The target is molybdopterin converting factor from Planctomycetota, and the sequence shown may be one domain of it.

Target sequence: MKIMLINNNGAGFADYVDVTEGTTAQDLFHKHIPHGHPGDYLIRVNRLPVTANQVLVAGDRVSLTPTKIEGARHAA

Starting minibinder: NELVEELEEVIENAGDDPDEVKSAALEFGAIMKDAIRKDPKKFGKKMPDYHKLMVRKMRKNIAKLKKSPKEATRKILKLMKEYLKKLKKVLQ

This is the structural model for those sequences.
């Protein structure tokens, strides 16, 4: 199935990629950022934040954006 | 036109946030690269070189986002709107 991947790491990358049915956001992340940690990224599917275990479907737009602010989750 | 509508939506969803505008520019480039590849005669013989030029300009401003986020964001948005205007004329 075909996914639009937008990887904002470094200079940035975007293209259509083929993935197998049942692929999660975490699977896509590790395929394209093999030495990174999903917790260091804002992962969105169709412009909505998701957890790394979100199962992808054909036509999904997946964006991976590095975050600098680890402490943002402690704002409560 | 579906392509124009898709690209208009990409620009609109980006707003003025530097990270969203970076993502939109990358997405815009990918959509147009694929569209030109699939049907080159639809866009004319100058469009592939124009595409390369516009992608280069957008990437130059993407590299400036850390130091000059507001200025670089404004220029990237302008470039996408300029490209879209060119595309509308080509498809006319």
């Amino acid at each position: 199935m075909k996914i639009m991947l937008i990887n904002n790491n470094g200079a940035g990358f975007a293209d259509y990629v083929d993935v197998t049915e049942g692929t999660t956001a975490q699977d896509l992340f590790h395929k394209h950022i093999p030495h990174g940690h999903p917790g260091d990224y804002l992962i969105r599917v169709n412009r909505l934040p998701v957890t790394a275990n979100q199962v992808l479907v054909a036509g999904d737009r997946v964006s991976l954006t590095p975050t600098k602010i680890e402490g943002a989750r402690h704002a409560a | 036109n579906e392509l124009v509508e898709e690209l208009e939506e990409v620009i609109e969803n980006a707003g003025d946030d530097p990270d969203e505008v970076k993502s939109a520019a990358l997405e815009f480039g990918a959509i147009m690269k694929d569209a030109i590849r699939k049907d080159p005669k639809k866009f004319g013989k100058k469009m592939p070189d124009y595409h390369k030029l516009m992608v280069r300009k957008m990437r130059k401003n993407i590299a400036k986002l850390k130091k000059s986020p507001k200025e670089a964001t404004r220029k990237i948005l302008k470039l996408m709107k300029e490209y879209l205007k060119k595309l509308k004329k080509v498809l006319q």

Every structure and binding outcome here comes from computation, not from experimental measurement.

The first mutant changes E to K at position 20, in the binder's second helix, where the glutamate forms a salt bridge with target R44. Predicted binding is far weaker than for the starting design, which remains the reference. K20 finds no steady partner, and the binder shifts: its E9 now pairs with target R47, while its N13 loses that residue. A positive charge in the neighborhood of R44 is probably unwelcome.

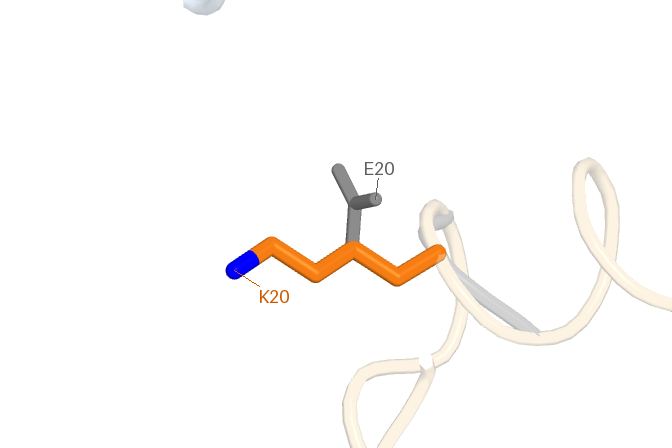
E to K at position 20, with the old binder laid onto the new pose and no target residue near enough to draw; close-ups show the old side chain in gray, the new in orange and any target residues in blue. Dashes in these pictures mark polar contacts in a single prediction; the text follows the consensus of the predictions, so the two can differ.

Next comes G to K at position 15, a binder loop residue with no steady target contact. Predicted binding is about the same, and the mutation is not kept. The lysine makes no lasting contact either, so it appears to have little to offer the interface.

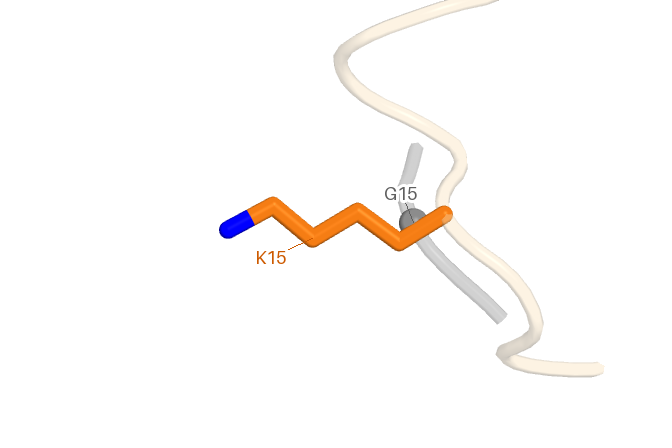
G to K at position 15, with no target residue close enough to draw.

In helix 2, the binder's L26 packs against target I6 and G12. Changing L to N at position 26 is predicted to destabilize the complex. The asparagine hydrogen-bonds to target N8, and binder I31 and R37 pick up contacts elsewhere, but the leucine's packing is gone. A polar bond seems a poor trade for nonpolar coverage of this patch.

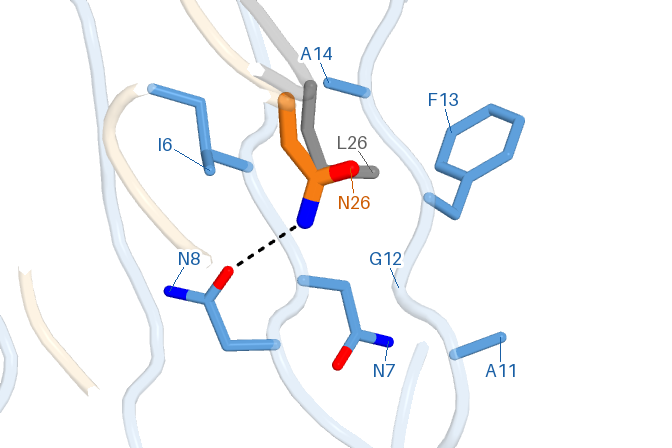
L to N at position 26, with target I6, N7, N8 and A11 through A14.

The binder's E27, also in helix 2, packs on target I6 and R61 and forms salt bridges with R47 and R61. With E to D at position 27, the modelled interface deteriorates sharply. The binder settles differently, and the aspartate only grazes target I6, N8, R44 and S63. It has the same charge but is one carbon shorter, which suggests that reaching the arginines takes the full length of glutamate.

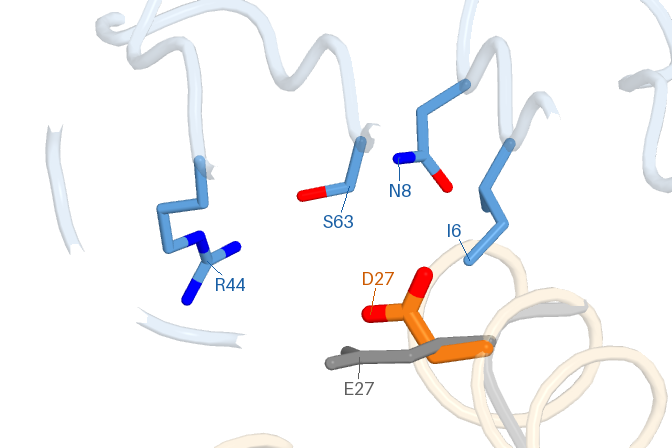
E to D at position 27, with the old binder laid onto the new pose and target I6, N8, R44 and S63 drawn.

A to F at position 30 replaces a helix 2 alanine that rests on target M4 and A14. The mutation is predicted to diminish binding greatly. The ring keeps those contacts and extends to target D15 and Y16, but binder K33 loses its salt bridge with D15, and binder D34 comes away from Y16. The likely explanation is that a bulky group crowds its neighbors off the target's strand.

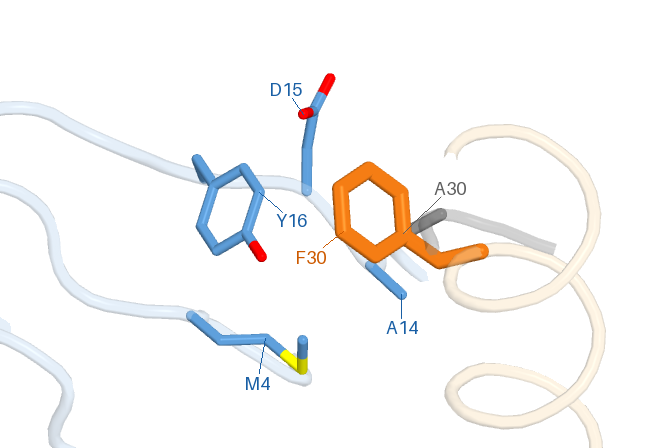
A to F at position 30, with target M4, A14, D15 and Y16.

Another mutant has L to A at position 26, replacing the leucine that lies against target I6 and G12. Predicted binding is much weaker. The alanine merely brushes target F13 and A14, and a new contact between binder K22 and target A11 does not compensate. Being nonpolar is apparently insufficient here without the size to fill the space.

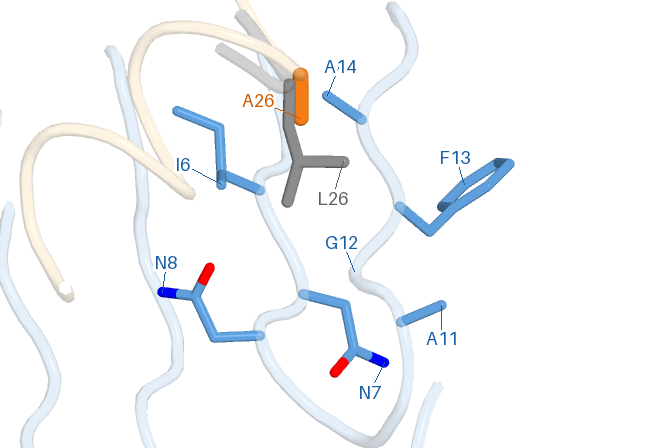
L to A at position 26, with target I6, N7, N8 and A11 through A14.

E to R at position 27 reverses the charge of the residue that pairs with target R47 and R61 and packs on I6. This is predicted to destabilize the complex. The arginine still packs on I6 and R61, but the salt bridges vanish and its positive charge sits close to that of R61. Attraction has probably turned into repulsion.

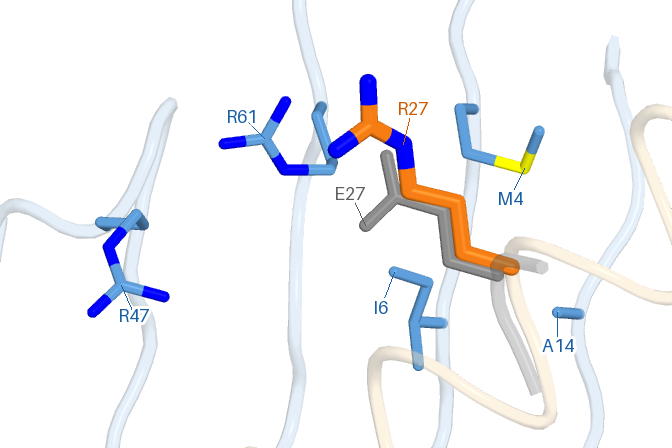
E to R at position 27, with target M4, I6, A14, R47 and R61.

In the binder's first helix, E6 makes only glancing contact with target Y16. The mutation E to H at position 6 is predicted to boost binding, and this mutant becomes the reference. The histidine touches Y16 just as lightly, so the contacts do not explain the gain.

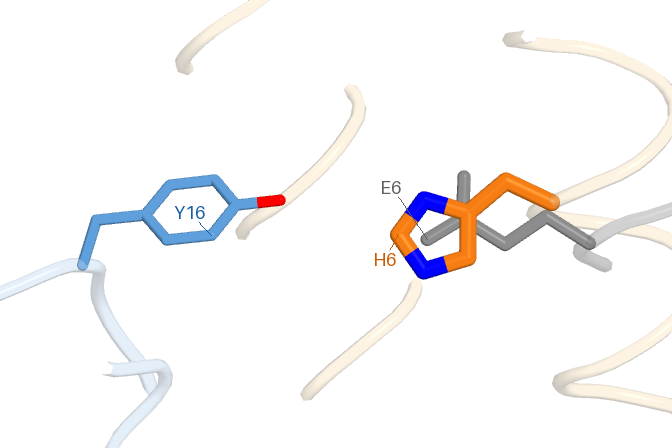
E to H at position 6, with target Y16.

On this new reference, A to Y at position 30 puts a tyrosine where alanine sits against target M4 and A14. The modelled interface deteriorates greatly. The tyrosine packs on target M4, A14, D15 and Y16 and hydrogen-bonds to D15, yet binder D34 again loses Y16. As with phenylalanine, the ring seems too large for the site, whatever contacts it adds.

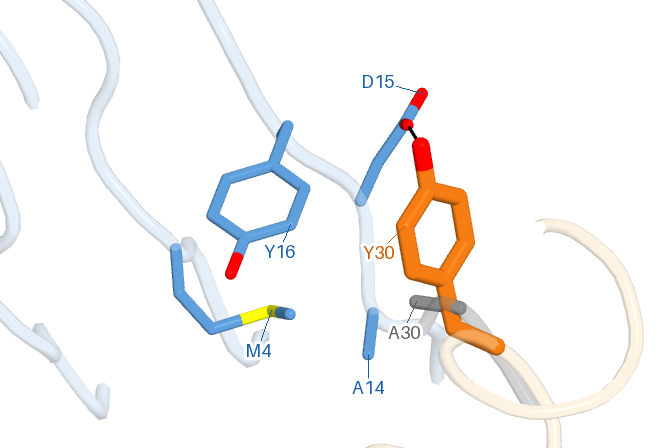
A to Y at position 30, with target M4, A14, D15 and Y16.

The binder's S23, in helix 2, hydrogen-bonds to target N8. After S to M at position 23, predicted binding is stronger, and the reference now carries both H6 and M23. The methionine packs on target I6 and N8, while binder K22 gains a further hydrogen bond to N8. A long, flexible, nonpolar side chain probably covers the exposed isoleucine as serine cannot, with the lysine supplying the polar partner that N8 loses.

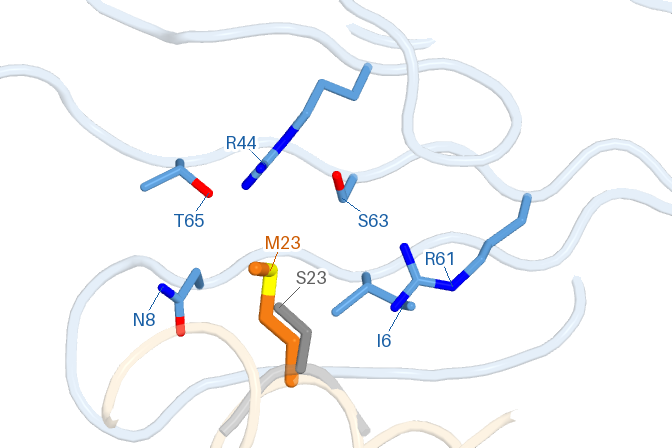
S to M at position 23, with target I6, N8, R44, R61, S63 and T65.

In the updated reference, binder E27 packs on target M4, I6 and R61 and still forms salt bridges with R47 and R61. E to S at position 27 is predicted to destabilize the complex severely. Serine retains only the contact with I6. Short and uncharged, it presumably can neither reach the arginines nor balance their charge.

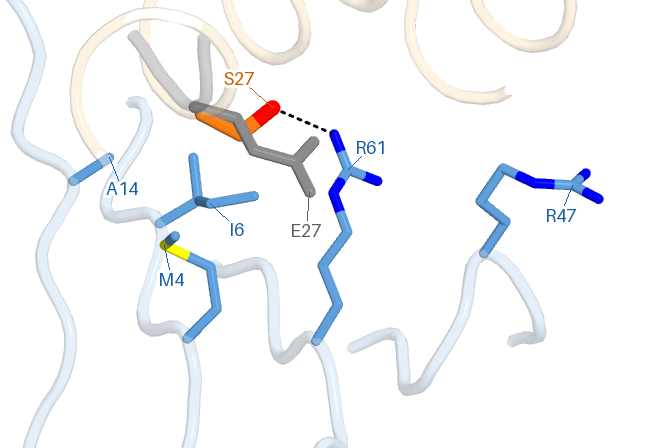
E to S at position 27, with target M4, I6, A14, R47 and R61.

L to A at position 26 is tested again with M23 in place, the leucine now packing only on target G12. Predicted binding is far weaker. The alanine hardly meets target F13 and A14, and although binder I62 gains a contact with target A11, binder K22 loses its added hydrogen bond to N8. Glycine has no side chain, so the leucine may supply the bulk needed for a close fit against G12.

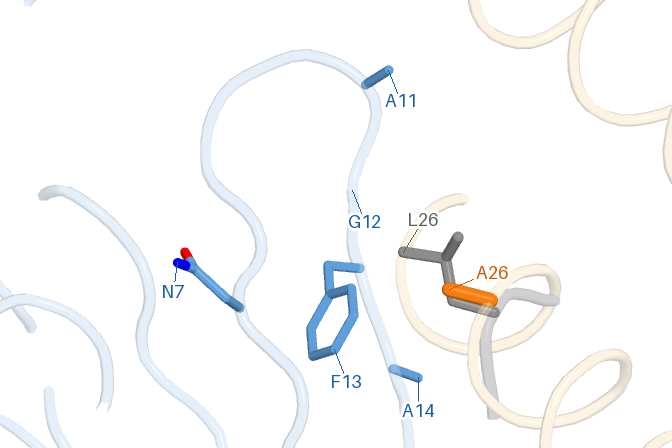
L to A at position 26, with target N7 and A11 through A14.

E to R at position 27 also returns on this reference, replacing the glutamate that lies on target M4 and I6 and pairs with R47 and R61. The mutation is predicted to diminish binding greatly. No reliable binding pose emerges, so the arginine's contacts cannot be described. Charge repulsion is again a plausible cause.

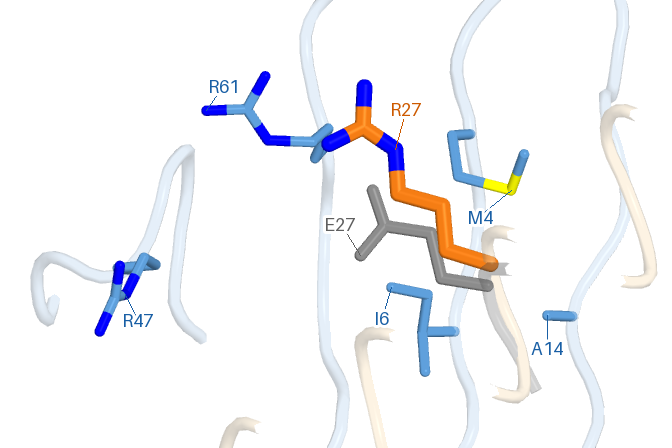
E to R at position 27, with target M4, I6, A14, R47 and R61.

N to E at position 61 alters a residue in the binder's third helix that has no steady contact with the target. The modelled interface is essentially unchanged, and the reference stays as it is. The glutamate also finds no partner, suggesting that extra negative charge does little unless it is placed next to the target's basic residues.

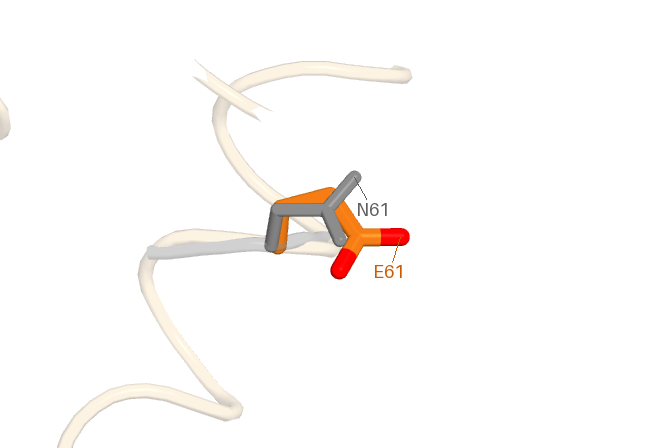
N to E at binder position 61, with no target residue close enough to draw.

In helix 2, binder K22 hydrogen-bonds to the backbone of target N8 and G10, and also packs on N8 and makes a further hydrogen bond to it. K to F at position 22 is predicted to diminish binding. The ring packs on target N8, A11 and G12 but cannot form those bonds. This loop's exposed polar groups seem better served by a hydrogen-bond donor than by an aromatic surface.

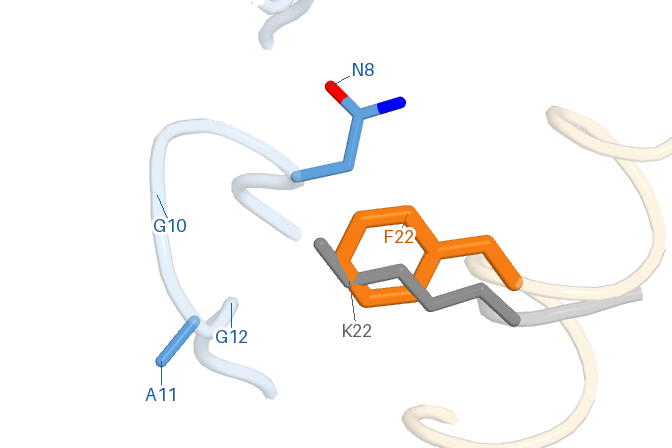
K to F at position 22, with target N8, G10, A11 and G12.

E to D at position 20 shortens the binder side chain that forms a salt bridge with target R44. Predicted binding holds roughly level, and the mutation is not carried forward. The aspartate has no steady target contact, so the bridge appears dispensable. This suggests that the large predicted loss with lysine owes more to the positive charge than to the missing bridge.

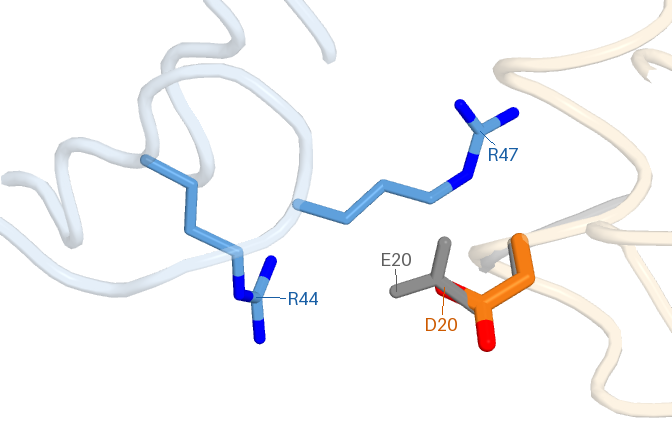
E to D at position 20, with target R44 and R47.

E to W at position 27 replaces the glutamate's salt bridges to target R47 and R61, and its packing on M4, I6 and R61, with whatever a large aromatic can supply. The modelled interface deteriorates sharply. Tryptophan packs on the same residues but forms no salt bridge. Together with the other mutants at this position, this implies that the site needs both reach and negative charge.

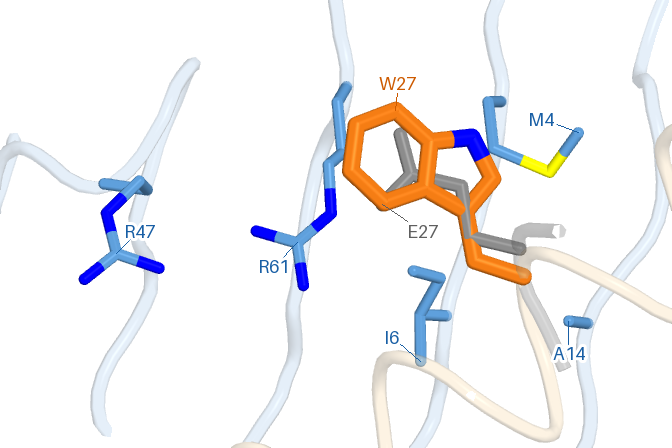
E to W at position 27, with target M4, I6, A14, R47 and R61.

Farther along helix 2, binder D34 packs on target Y16 and, in the current reference, forms a salt bridge with target K2. D to M at position 34 leaves predicted binding much as it was, and is not kept. The methionine holds on to Y16 without the bridge, and binder K38 no longer sits near the like charge of K2. These effects may offset each other, or the bridge may simply contribute little.

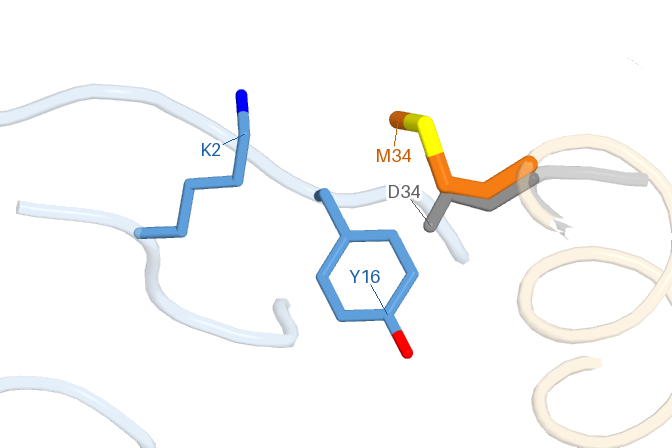
D to M at position 34, with target K2 and Y16.

The best design overall carries E to H at position 6 and S to M at position 23. Its predicted binding is far stronger than that of the starting design, and its interface is modelled with confidence.

Final sequence: NELVEHLEEVIENAGDDPDEVKMAALEFGAIMKDAIRKDPKKFGKKMPDYHKLMVRKMRKNIAKLKKSPKEATRKILKLMKEYLKKLKKVLQ

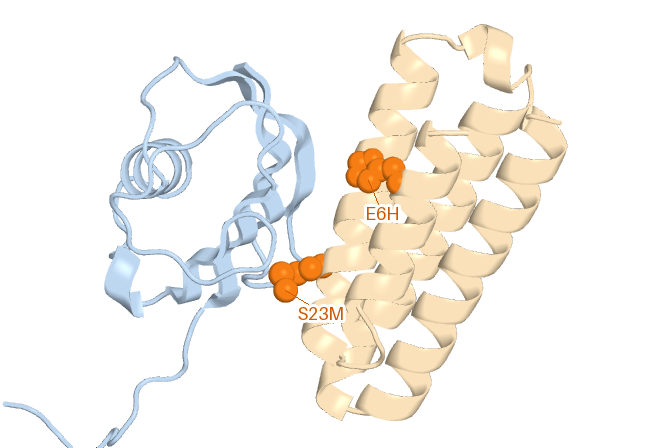
The whole final complex, with the target in pale blue, the binder in pale orange and the side chains that differ from the start as orange spheres.

For this target, the predictions favor a binder whose second helix lies across the strands bearing M4, I6 and A14 and the loop from N8 to G12. Binder positions 22, 23, 26, 27 and 30 carry that interface. Position 27 does best with glutamate, long enough to pack and charged to pair with target R47 and R61. Position 26 favors a sizeable nonpolar side chain such as leucine against target G12, and position 23 favors methionine over target I6. Position 22 suits a hydrogen-bond donor such as lysine for the loop, while position 30 suits a small residue such as alanine.

At the edges, the models accept either acidic residue at binder position 20 and either aspartate or methionine at 34, and they prefer histidine at 6 for reasons that remain unclear. They disfavor positive charge at 20 or 27, a shorter or neutral side chain at 27, a small or polar one at 26, and aromatic rings at 22 or 30, even when those rings touch more of the target.